# Design review of a nanobody against a bacterial gamma-butyrobetaine hydroxylase-like domain

The surface covered by the binder comprised a strand near the target's N terminus, the loops around it and a neighboring, largely hydrophobic patch. The target was a bacterial gamma-butyrobetaine hydroxylase-like N-terminal domain-containing protein, and the binder was a 121-residue nanobody. All structures and outcomes described here were computed predictions, untested by experiment.

Target sequence: MDHFPTKISANRTNRILTIEWDDGHVSQYPFGLLRAACPCASCRGGHEYMRSEPDEEVFEVNLPESPATRMKKLEAVGSYAITIEWEDGHHFGIFNWHYLRKLCPCEICRPSK

Starting nanobody: QVQLVESGGGLVQPGGSLRLSCAASGFTFSRSAMNWVRQPPGKGLEWVSGINPKGTRTTYADSVEGRFTIIRDNDKKMVYLQMTSLKTEDTAVYYCARYLMLIDGPPLIHEGQGTQVTVSS

Folding the sequences together gives this model.
């Protein structure tokens, strides 16, 4: 079942992107997670097709605060995605709603082992 | 340029009905979910209802479920909110939107001016 956002908000002080979904679920994404999970070709090794789901390993990466994880811009891509420009200039990732929903790190979406 | 134009608001008595309309242009309407949000006097924005791109799934805030119906017409690029059993608590400016998006600030419904619904005796 596809879910659609009703509200998308970024807090650059707390370094969290929050998405409220149409089923009432609320997802909170640390900026480090978003950068680690960037779905663009260059972040995925340059030869991969766009995947519909993030790699499990992105949840284990602890990317530190740096220009690569400071959000500069948040923009809509059509009606199906967002793109994030980071302060290191990286801006190629397109985070569609399905991908973002699968990236939700909460206990309900990602039960611990 | 994305444009969303709301209409159909007005003054009604409690228990009354209204149908709001939203005309959309400047984006691929049939591939976008659409939402109604409202701003009651002196309060922040409140999500009311949403509908998926195909119109096969609708969702509602608890406060309006059973009283409001969201409908879309992809051929006409229109979304509607049929409101019945209106209460004074439904008084607000109503906006249609693809979704609310903001960075470090108050919510911005940039695409439309909204339509006023006033429910009063």
């Amino acid at each position: 079942m596809d879910h659609f956002p009703t509200k998308i908000s970024a807090n650059r002080t707390n370094r969290i992107l929050t998405i409220e979904w149409d089923d009432g679920h609320v997802s909170q994404y640390p900026f480090g997670l978003l950068r680690a999970a960037c779905p663009c070709a260059s972040c995925r090794g340059g030869h991969e097709y766009m995947r519909s789901e993030p790699d499990e390993e992105v949840f284990e990466v602890n990317l530190p605060e740096s220009p690569a994880t400071r959000m500069k811009k948040l923009e809509a891509v059509g009606s199906y995605a967002i793109t994030i420009e980071w302060e290191d200039g990286h801006h190629f990732g397109i985070f569609n709603w399905h991908y973002l929903r699968k990236l939700c790190p909460c206990e309900i979406c990602r039960p611990s082992k | 340029q994305v444009q969303l134009v709301e209409s159909g608001g007005g003054l009604v008595q409690p228990g009354g009905s209204l149908r709001l309309s939203c005309a959309a242009s400047g984006f691929t309407f049939s591939r976008s979910a659409m939402n109604w949000v409202r701003q009651p006097p002196g309060k922040g924005l409140e999500w009311v209802s949403g509908i998926n791109p195909k119109g096969t799934r609708t969702t509602y805030a608890d406060s309006v479920e059973g009283r409001f119906t969201i409908i879309r017409d992809n051929d006409k690029k229109m979304v509607y909110l049929q409101m019945t059993s209106l209460k004074t608590e439904d008084t607000a400016v109503y906006y249609c939107a693809r979704y609310l998006m903001l960075i470090d600030g108050p919510p911005l419904i940039h695409e439309g001016q909204g339509t006023q619904v006033t429910v009063s005796s």

Numbering ran sequentially along each chain, without an antibody scheme. In the starting model, the binder's CDR3 loop lay along the target strand, with Leu100, Leu102 and Asp104 forming backbone hydrogen bonds to target Thr6, Ile8 and Ala10. Other binder residues met the target around Phe4, Asp22 and Ser79. At each step, a script applied edits to the incumbent, the best design up to that point.

1. R57I, I103Y and D104L together sharply lowered predicted affinity. Binder Arg57 had formed a salt bridge with target Asp22, binder Asp104 another with target Arg12, and binder Ile103 had rested against target Ala10, Arg12 and Met71. The variant could not be placed reliably. Replacing both charges with hydrocarbon was a plausible cause, though no edit was isolated.

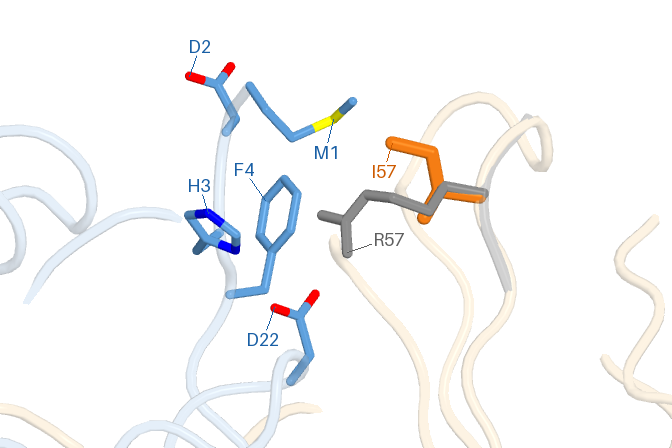
R57I overlaid on the earlier pose near target Asp2 and Asp22, with the old side chain gray, the new one orange and target residues blue. Each close-up shows one of several predicted models, with close polar atoms joined by dashes; the text counts only contacts that most of the models share.

2. The combination A33R, Y99S and D104N was strongly disfavored by the calculation. In the incumbent, Ala33 touched target Phe4, and Tyr99 lay against target Pro5, Thr6, Ile8 and Trp97. No dependable pose emerged. Arginine may have crowded a small space, while serine removed the aromatic ring and asparagine the charge facing target Arg12.

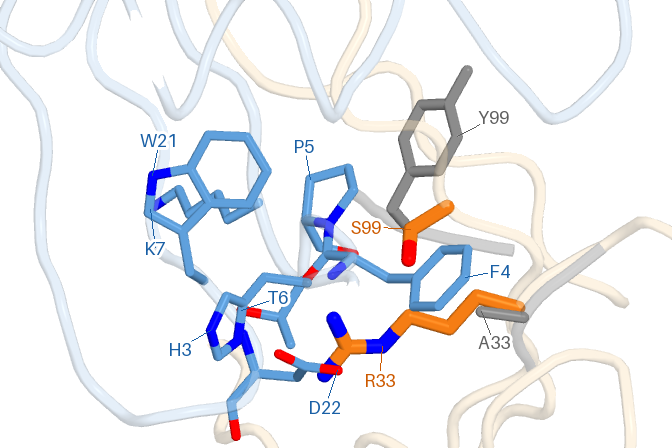
Y99S and A33R overlaid on the earlier pose, with target Phe4, Pro5 and Thr6.

3. With D104Q alone, computed binding went down steeply. Binder Asp104 had hydrogen-bonded to the backbone of target Ala10 and Arg12 and paired with the Arg12 side chain. Glutamine offered the same backbone groups, yet the pose became uncertain. This suggested that aspartate's charge, its short reach or both secured this end of the strand pairing.

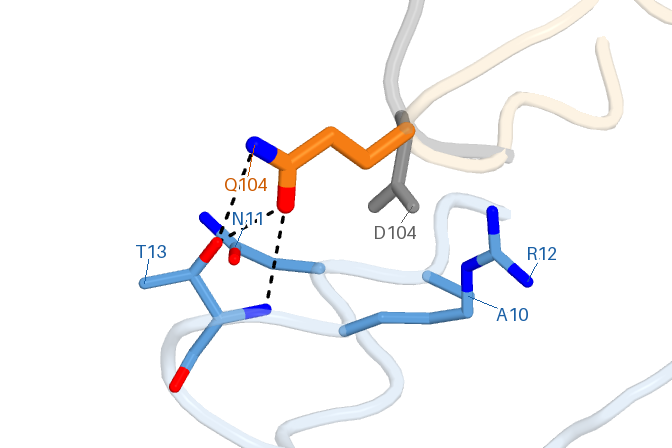
D104Q beside target Ala10, Asn11, Arg12 and Thr13.

4. Predicted affinity fell a long way with R31N, L100P and D104N. Binder Arg31 had no stable contact, but Leu100 had bonded to the backbone of target Thr6 and Ile8. Proline, lacking an amide hydrogen, probably disrupted that pairing, and asparagine again neutralized binder position 104. With no reliable pose, their effects could not be separated.

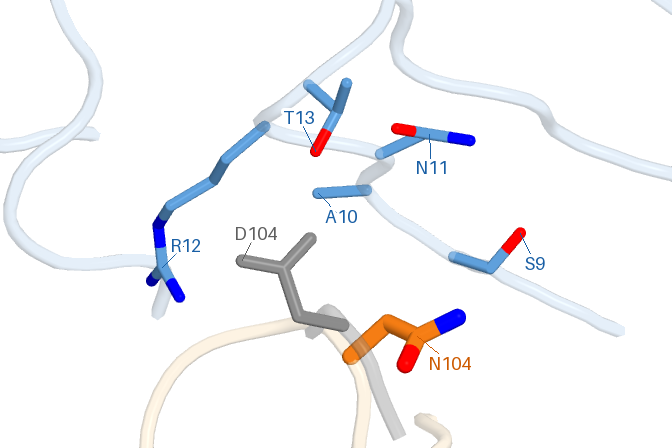
D104N with the target segment from Ser9 to Thr13.

5. P53N, Y99K and L100N were expected to reduce affinity greatly. The original binder residues had leaned on target Phe4, the patch around Ile8 and Trp97, and Lys7, respectively. Every replacement was more polar, so lost hydrophobic packing was a reasonable explanation, although the model settled on no clear arrangement.

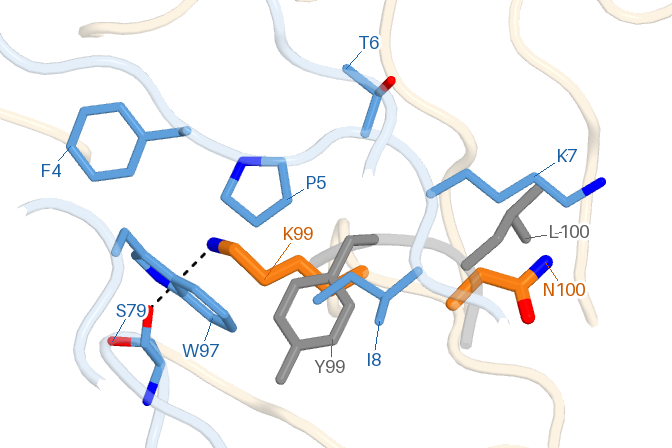
Y99K and L100N near target Pro5, Lys7, Ile8 and Trp97.

6. For L100R, I103V and D104E, predicted affinity was lower. Arginine brought a positive charge to a position beside target Lys7, valine shortened a packing side chain, and glutamate lengthened the acid facing target Arg12. The retained charge might explain a milder loss than with D104Q, but the other edits and an uncertain pose left that open.

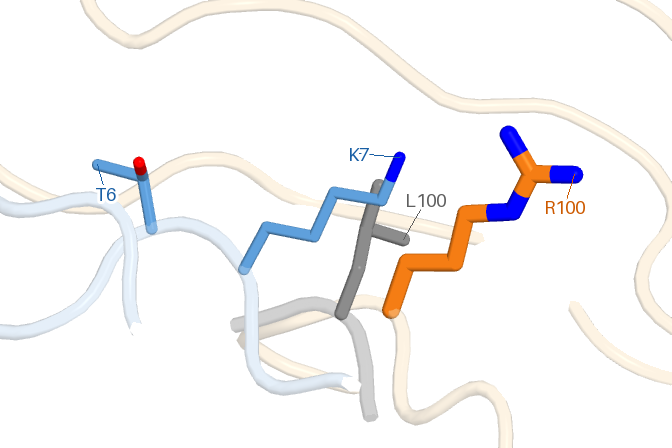
L100R next to target Thr6 and Lys7.

7. N35S, Y99M and M101I made computed binding go down. Binder Asn35 had only grazed target Pro5 and Thr6, whereas Met101 had reached across target Ile8, Leu74, Glu75 and Ala76. Binder positions 99 and 101 stayed hydrophobic, yet the variant lacked a firm pose, hinting that shape mattered too.

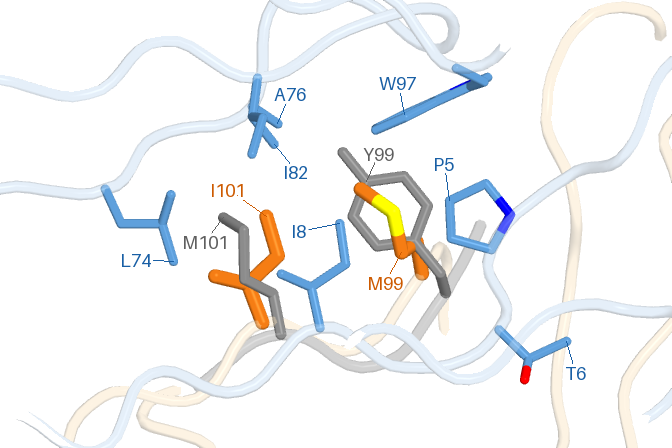
Y99M and M101I among target Pro5, Ile8, Leu74 and Trp97.

8. The single edit L102T raised predicted affinity. Like leucine, binder Thr102 bonded to the backbone of target Ile8 and Ala10 and touched Ser9. Elsewhere, binder Pro107 gained contact with target Lys7. The unchanged local contacts did not explain the gain, but beta-branched threonine may have steadied the extended backbone needed for strand pairing. This variant became the incumbent.

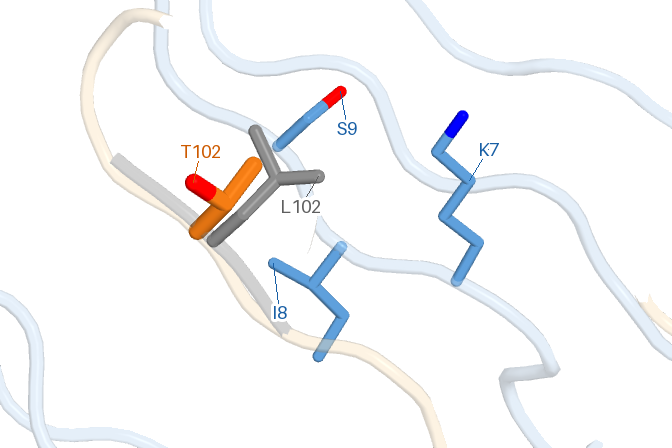
L102T alongside target Lys7, Ile8 and Ser9.

9. The calculation heavily disfavored R57H, L100E and T102M. Histidine, being mostly neutral, was unlikely to preserve the salt bridge from binder Arg57 to target Asp22, and the other edits altered residues paired with the target strand. Any attraction between the new glutamate and target Lys7 was apparently insufficient, and no trustworthy pose resulted.

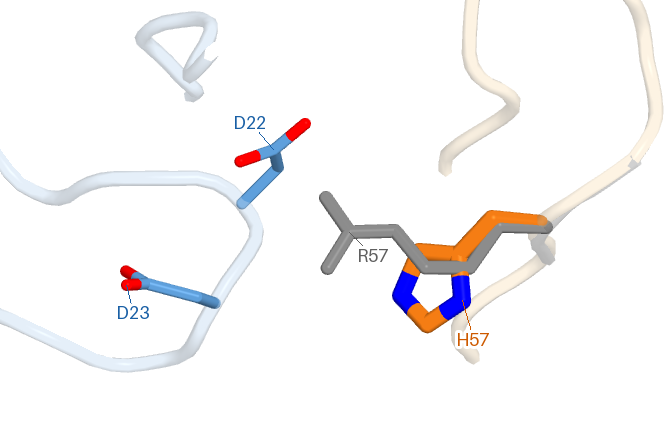
R57H overlaid on the earlier pose, near target Asp22 and Asp23.

10. After F27Q, R98G and T102R, predicted affinity was much lower. Binder Phe27 had brushed target Ser79, and binder Arg98 had hydrogen-bonded to the backbone of target Gly78. Glycine could have loosened the base of CDR3, while arginine gave up threonine's strand preference. The variant's placement was too uncertain to confirm either idea.

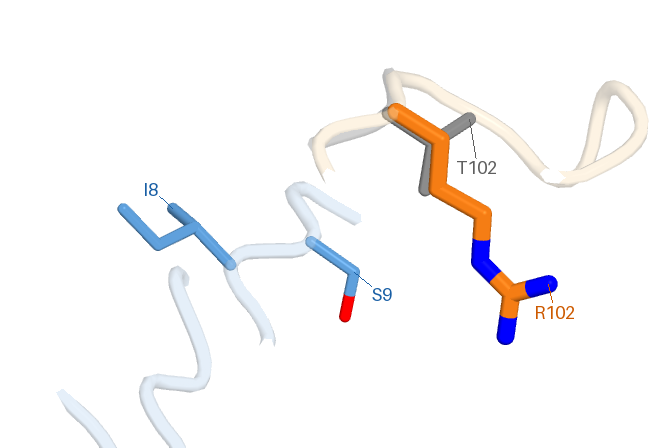
T102R beside target Ile8 and Ser9.

11. Computed binding went up with T28V, R31Q and R98Y. Binder Tyr98 lay against target Gly78 and Ser79, replacing arginine's hydrogen bond with packing, while Val28 and Gln31 made no persistent contact. Binder Pro107 lost its contact with target Lys7. A flat ring may have suited this loop of small residues, but its contribution was not isolated. All three edits were carried forward.

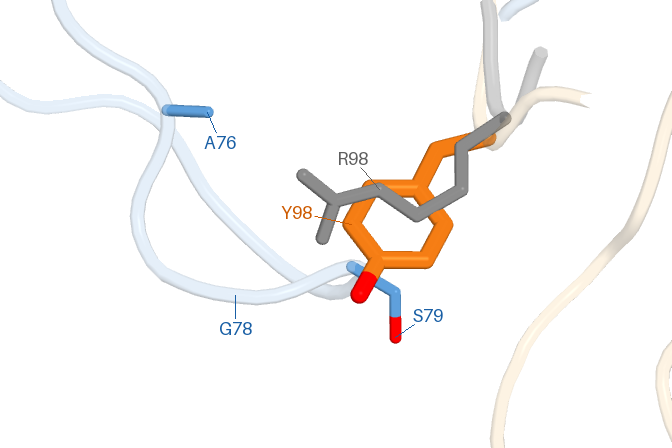
R98Y with target Ala76, Gly78 and Ser79.

12. On its own, N52R was expected to reduce affinity. In CDR2, binder Arg52 kept asparagine's contact with target Phe4 and added a salt bridge to Asp22. However, binder Arg57 lost its own bridge to that aspartate and its bond to target Asp2, shifting to the Asp22 backbone and Asp23. Binder Thr102 also lost contact with target Ser9. The arginines appeared to compete for one acidic site.

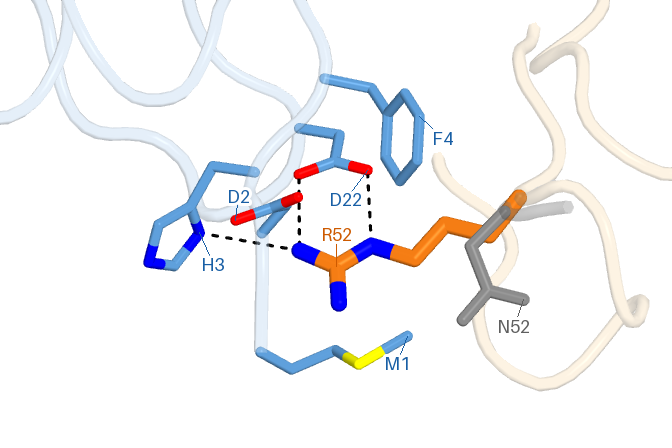
N52R near target Asp2, Phe4 and Asp22.

13. Predicted affinity fell with M101L. The incumbent's Met101 touched target Leu74 and Ala76, whereas leucine touched Ile8 and Leu74. Methionine's longer, unbranched chain probably fitted the stretch toward Ala76 better, so even this conservative exchange carried a cost.

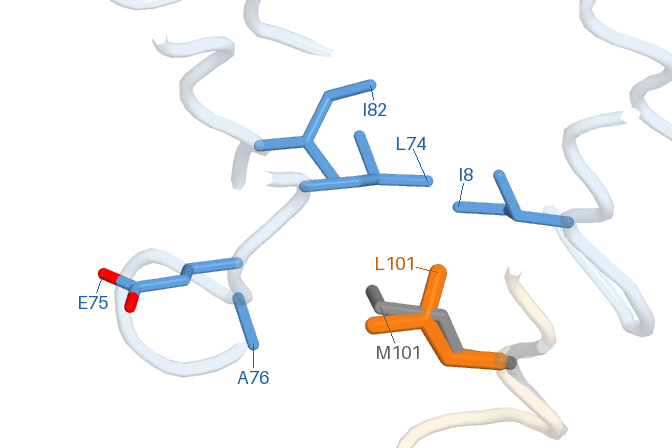
M101L among target Ile8, Leu74 and Ala76.

14. Q31V, Y99R and M101L sent computed binding far down. Binder Gln31 had no lasting contact, and M101L alone had cost less. Suspicion therefore fell on exchanging binder Tyr99, which had nestled against target Pro5, Thr6, Ile8 and Trp97, for a charged residue. The model gave no reliable pose.

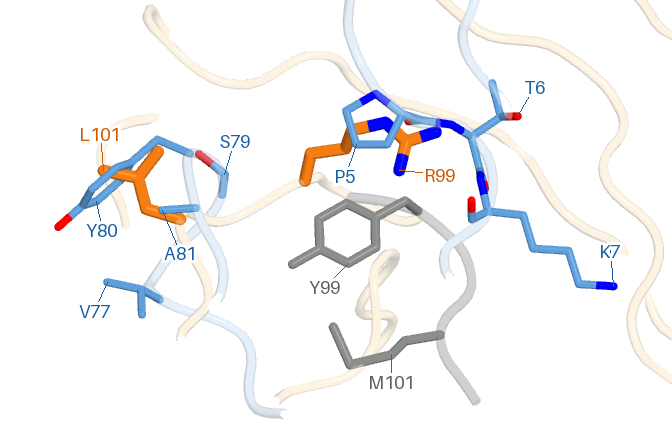
Y99R and M101L overlaid on the earlier pose, with target Pro5, Thr6, Ser79 and Tyr80.

15. Y99R by itself was strongly disfavored by the calculation. The pose was again unresolved, showing that this edit sufficed for a large loss. Arginine's flexible, charged side chain was presumably a poor substitute for an aromatic ring against the mostly nonpolar surface of target Pro5, Ile8 and Trp97.

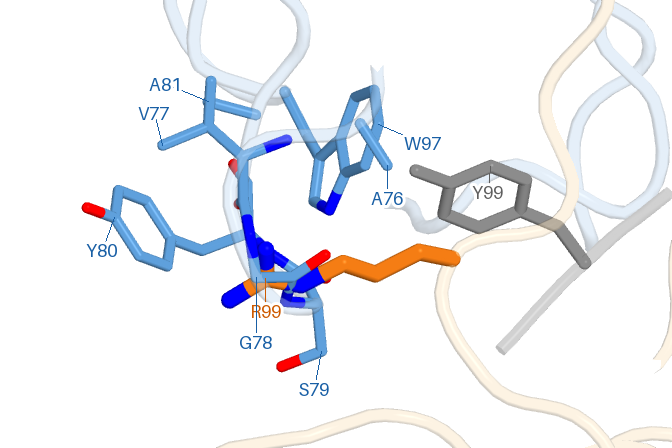
Y99R overlaid on the earlier pose, near target Gly78, Ser79 and Trp97.

16. With Y98R, M101I and T102L, predicted affinity fell sharply. The edits reversed earlier accepted changes facing target Gly78 and Ser9, and put a branched residue where binder Met101 had met target Leu74 and Ala76. Steps 8 and 13 made binder positions 102 and 101 plausible culprits, but no clear pose was available to apportion the loss.

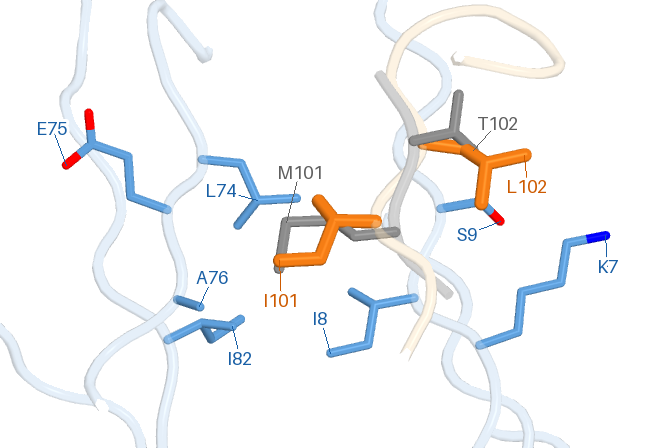
T102L and M101I with target Ile8, Ser9, Leu74 and Ala76.

17. Together, N52R, R57K and Y98R were expected to enhance affinity. Binder Arg52 kept contact with target Phe4 and took over the Asp22 salt bridge and the bond to the Asp2 backbone, while binder Lys57 only skimmed target Asp22 and Asp23. Restored binder Arg98 hydrogen-bonded to target Gly78 and Ser79, and binder Pro107 again touched target Lys7. The contrast with step 12 suggested that lysine relieved competition between the arginines, although Y98R may also have contributed. All three edits entered the incumbent.

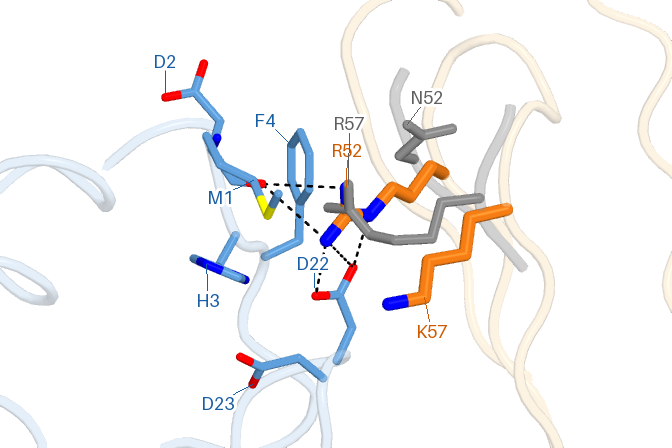
N52R and R57K near target Asp2, Phe4, Asp22 and Asp23.

18. Predicted affinity was far lower for V28T, Y99R and M101L. Binder Arg99 bonded to the backbone of target Gly78, abandoning tyrosine's packing, while binder Arg98 lost its own bond there. Binder Leu101 traded target Ala76 for Ile8, and binder Pro107 left target Lys7. Binder position 28 had no stable contact either way. Consistent with step 15, the vacated tyrosine site was probably the main cost.

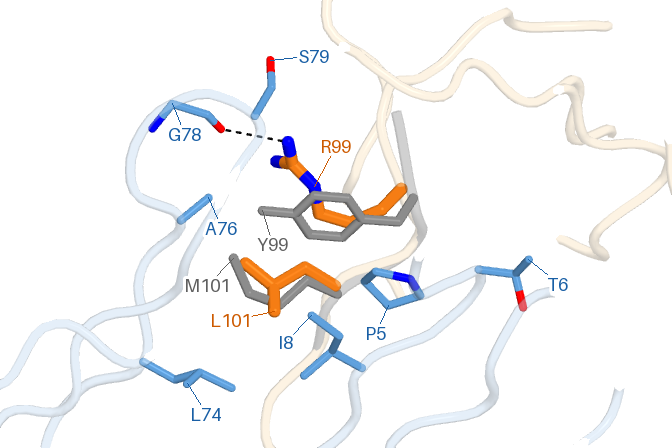
Y99R and M101L with target Pro5, Ile8, Leu74 and Gly78.

19. Q31V, Y99R and M101L, now applied to the newer incumbent, again drove computed binding steeply down. Binder Val31 lightly touched target Ser79, and binder Leu101 met target Ile8 and Leu74 but lost Glu75 and Ala76. Binder Arg99 turned toward target Ala76 and Gly78, where its new contacts apparently could not replace the aromatic packing.

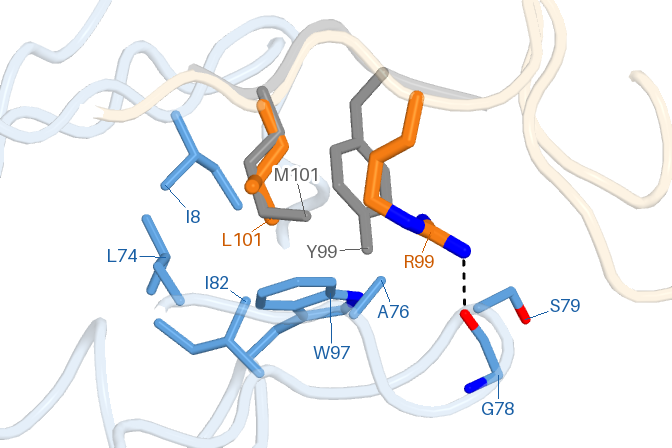
Y99R and M101L among target Ile8, Ala76, Gly78 and Trp97.

The best design was the incumbent from step 17, carrying T28V, R31Q, N52R, R57K and L102T, with position 98 returned to arginine. Its predicted affinity was far higher than that of the starting nanobody, and its interface was modelled with confidence.

Final nanobody: QVQLVESGGGLVQPGGSLRLSCAASGFVFSQSAMNWVRQPPGKGLEWVSGIRPKGTKTTYADSVEGRFTIIRDNDKKMVYLQMTSLKTEDTAVYYCARYLMTIDGPPLIHEGQGTQVTVSS

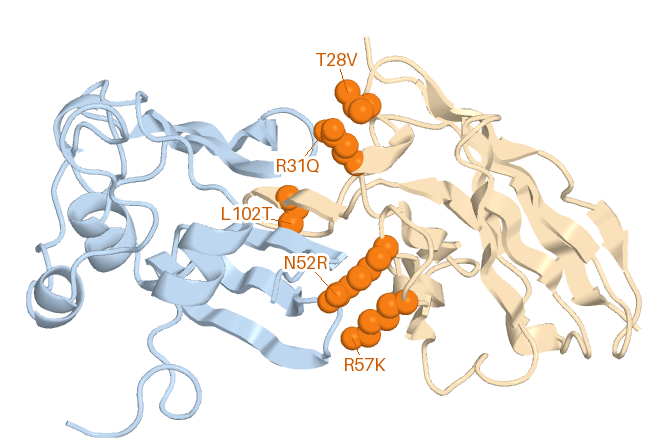
The whole final complex, with the target pale blue, the binder pale orange and side chains that differ from the start as orange spheres.

Overall, the predictions favored a binder that paired its backbone at positions 100, 102 and 104 with the target strand. Threonine was preferred to leucine at 102, and the short, acidic Asp104 suited target Arg12. Alongside that pairing, the calculation favored aromatic Tyr99 against target Pro5, Ile8 and Trp97, and flexible, hydrophobic Met101 against target Leu74 and Ala76. Binder Leu100 and Ile103 supplied further packing, though neither was edited alone.

Around this core, the favored designs had a single arginine bridging to target Asp22, with binder Arg52 and Lys57 in the best of them. Binder Ala33 and Pro53 remained compact partners for target Phe4. Binder position 98 accommodated either arginine or tyrosine against target Gly78 and Ser79, while the value of Val28 and Gln31 stayed unresolved. The predictions argued against neutralizing Asp104, putting a positive charge at 99, branching the side chain at 101 or keeping arginines at both 52 and 57, and, less directly, against proline in the paired strand.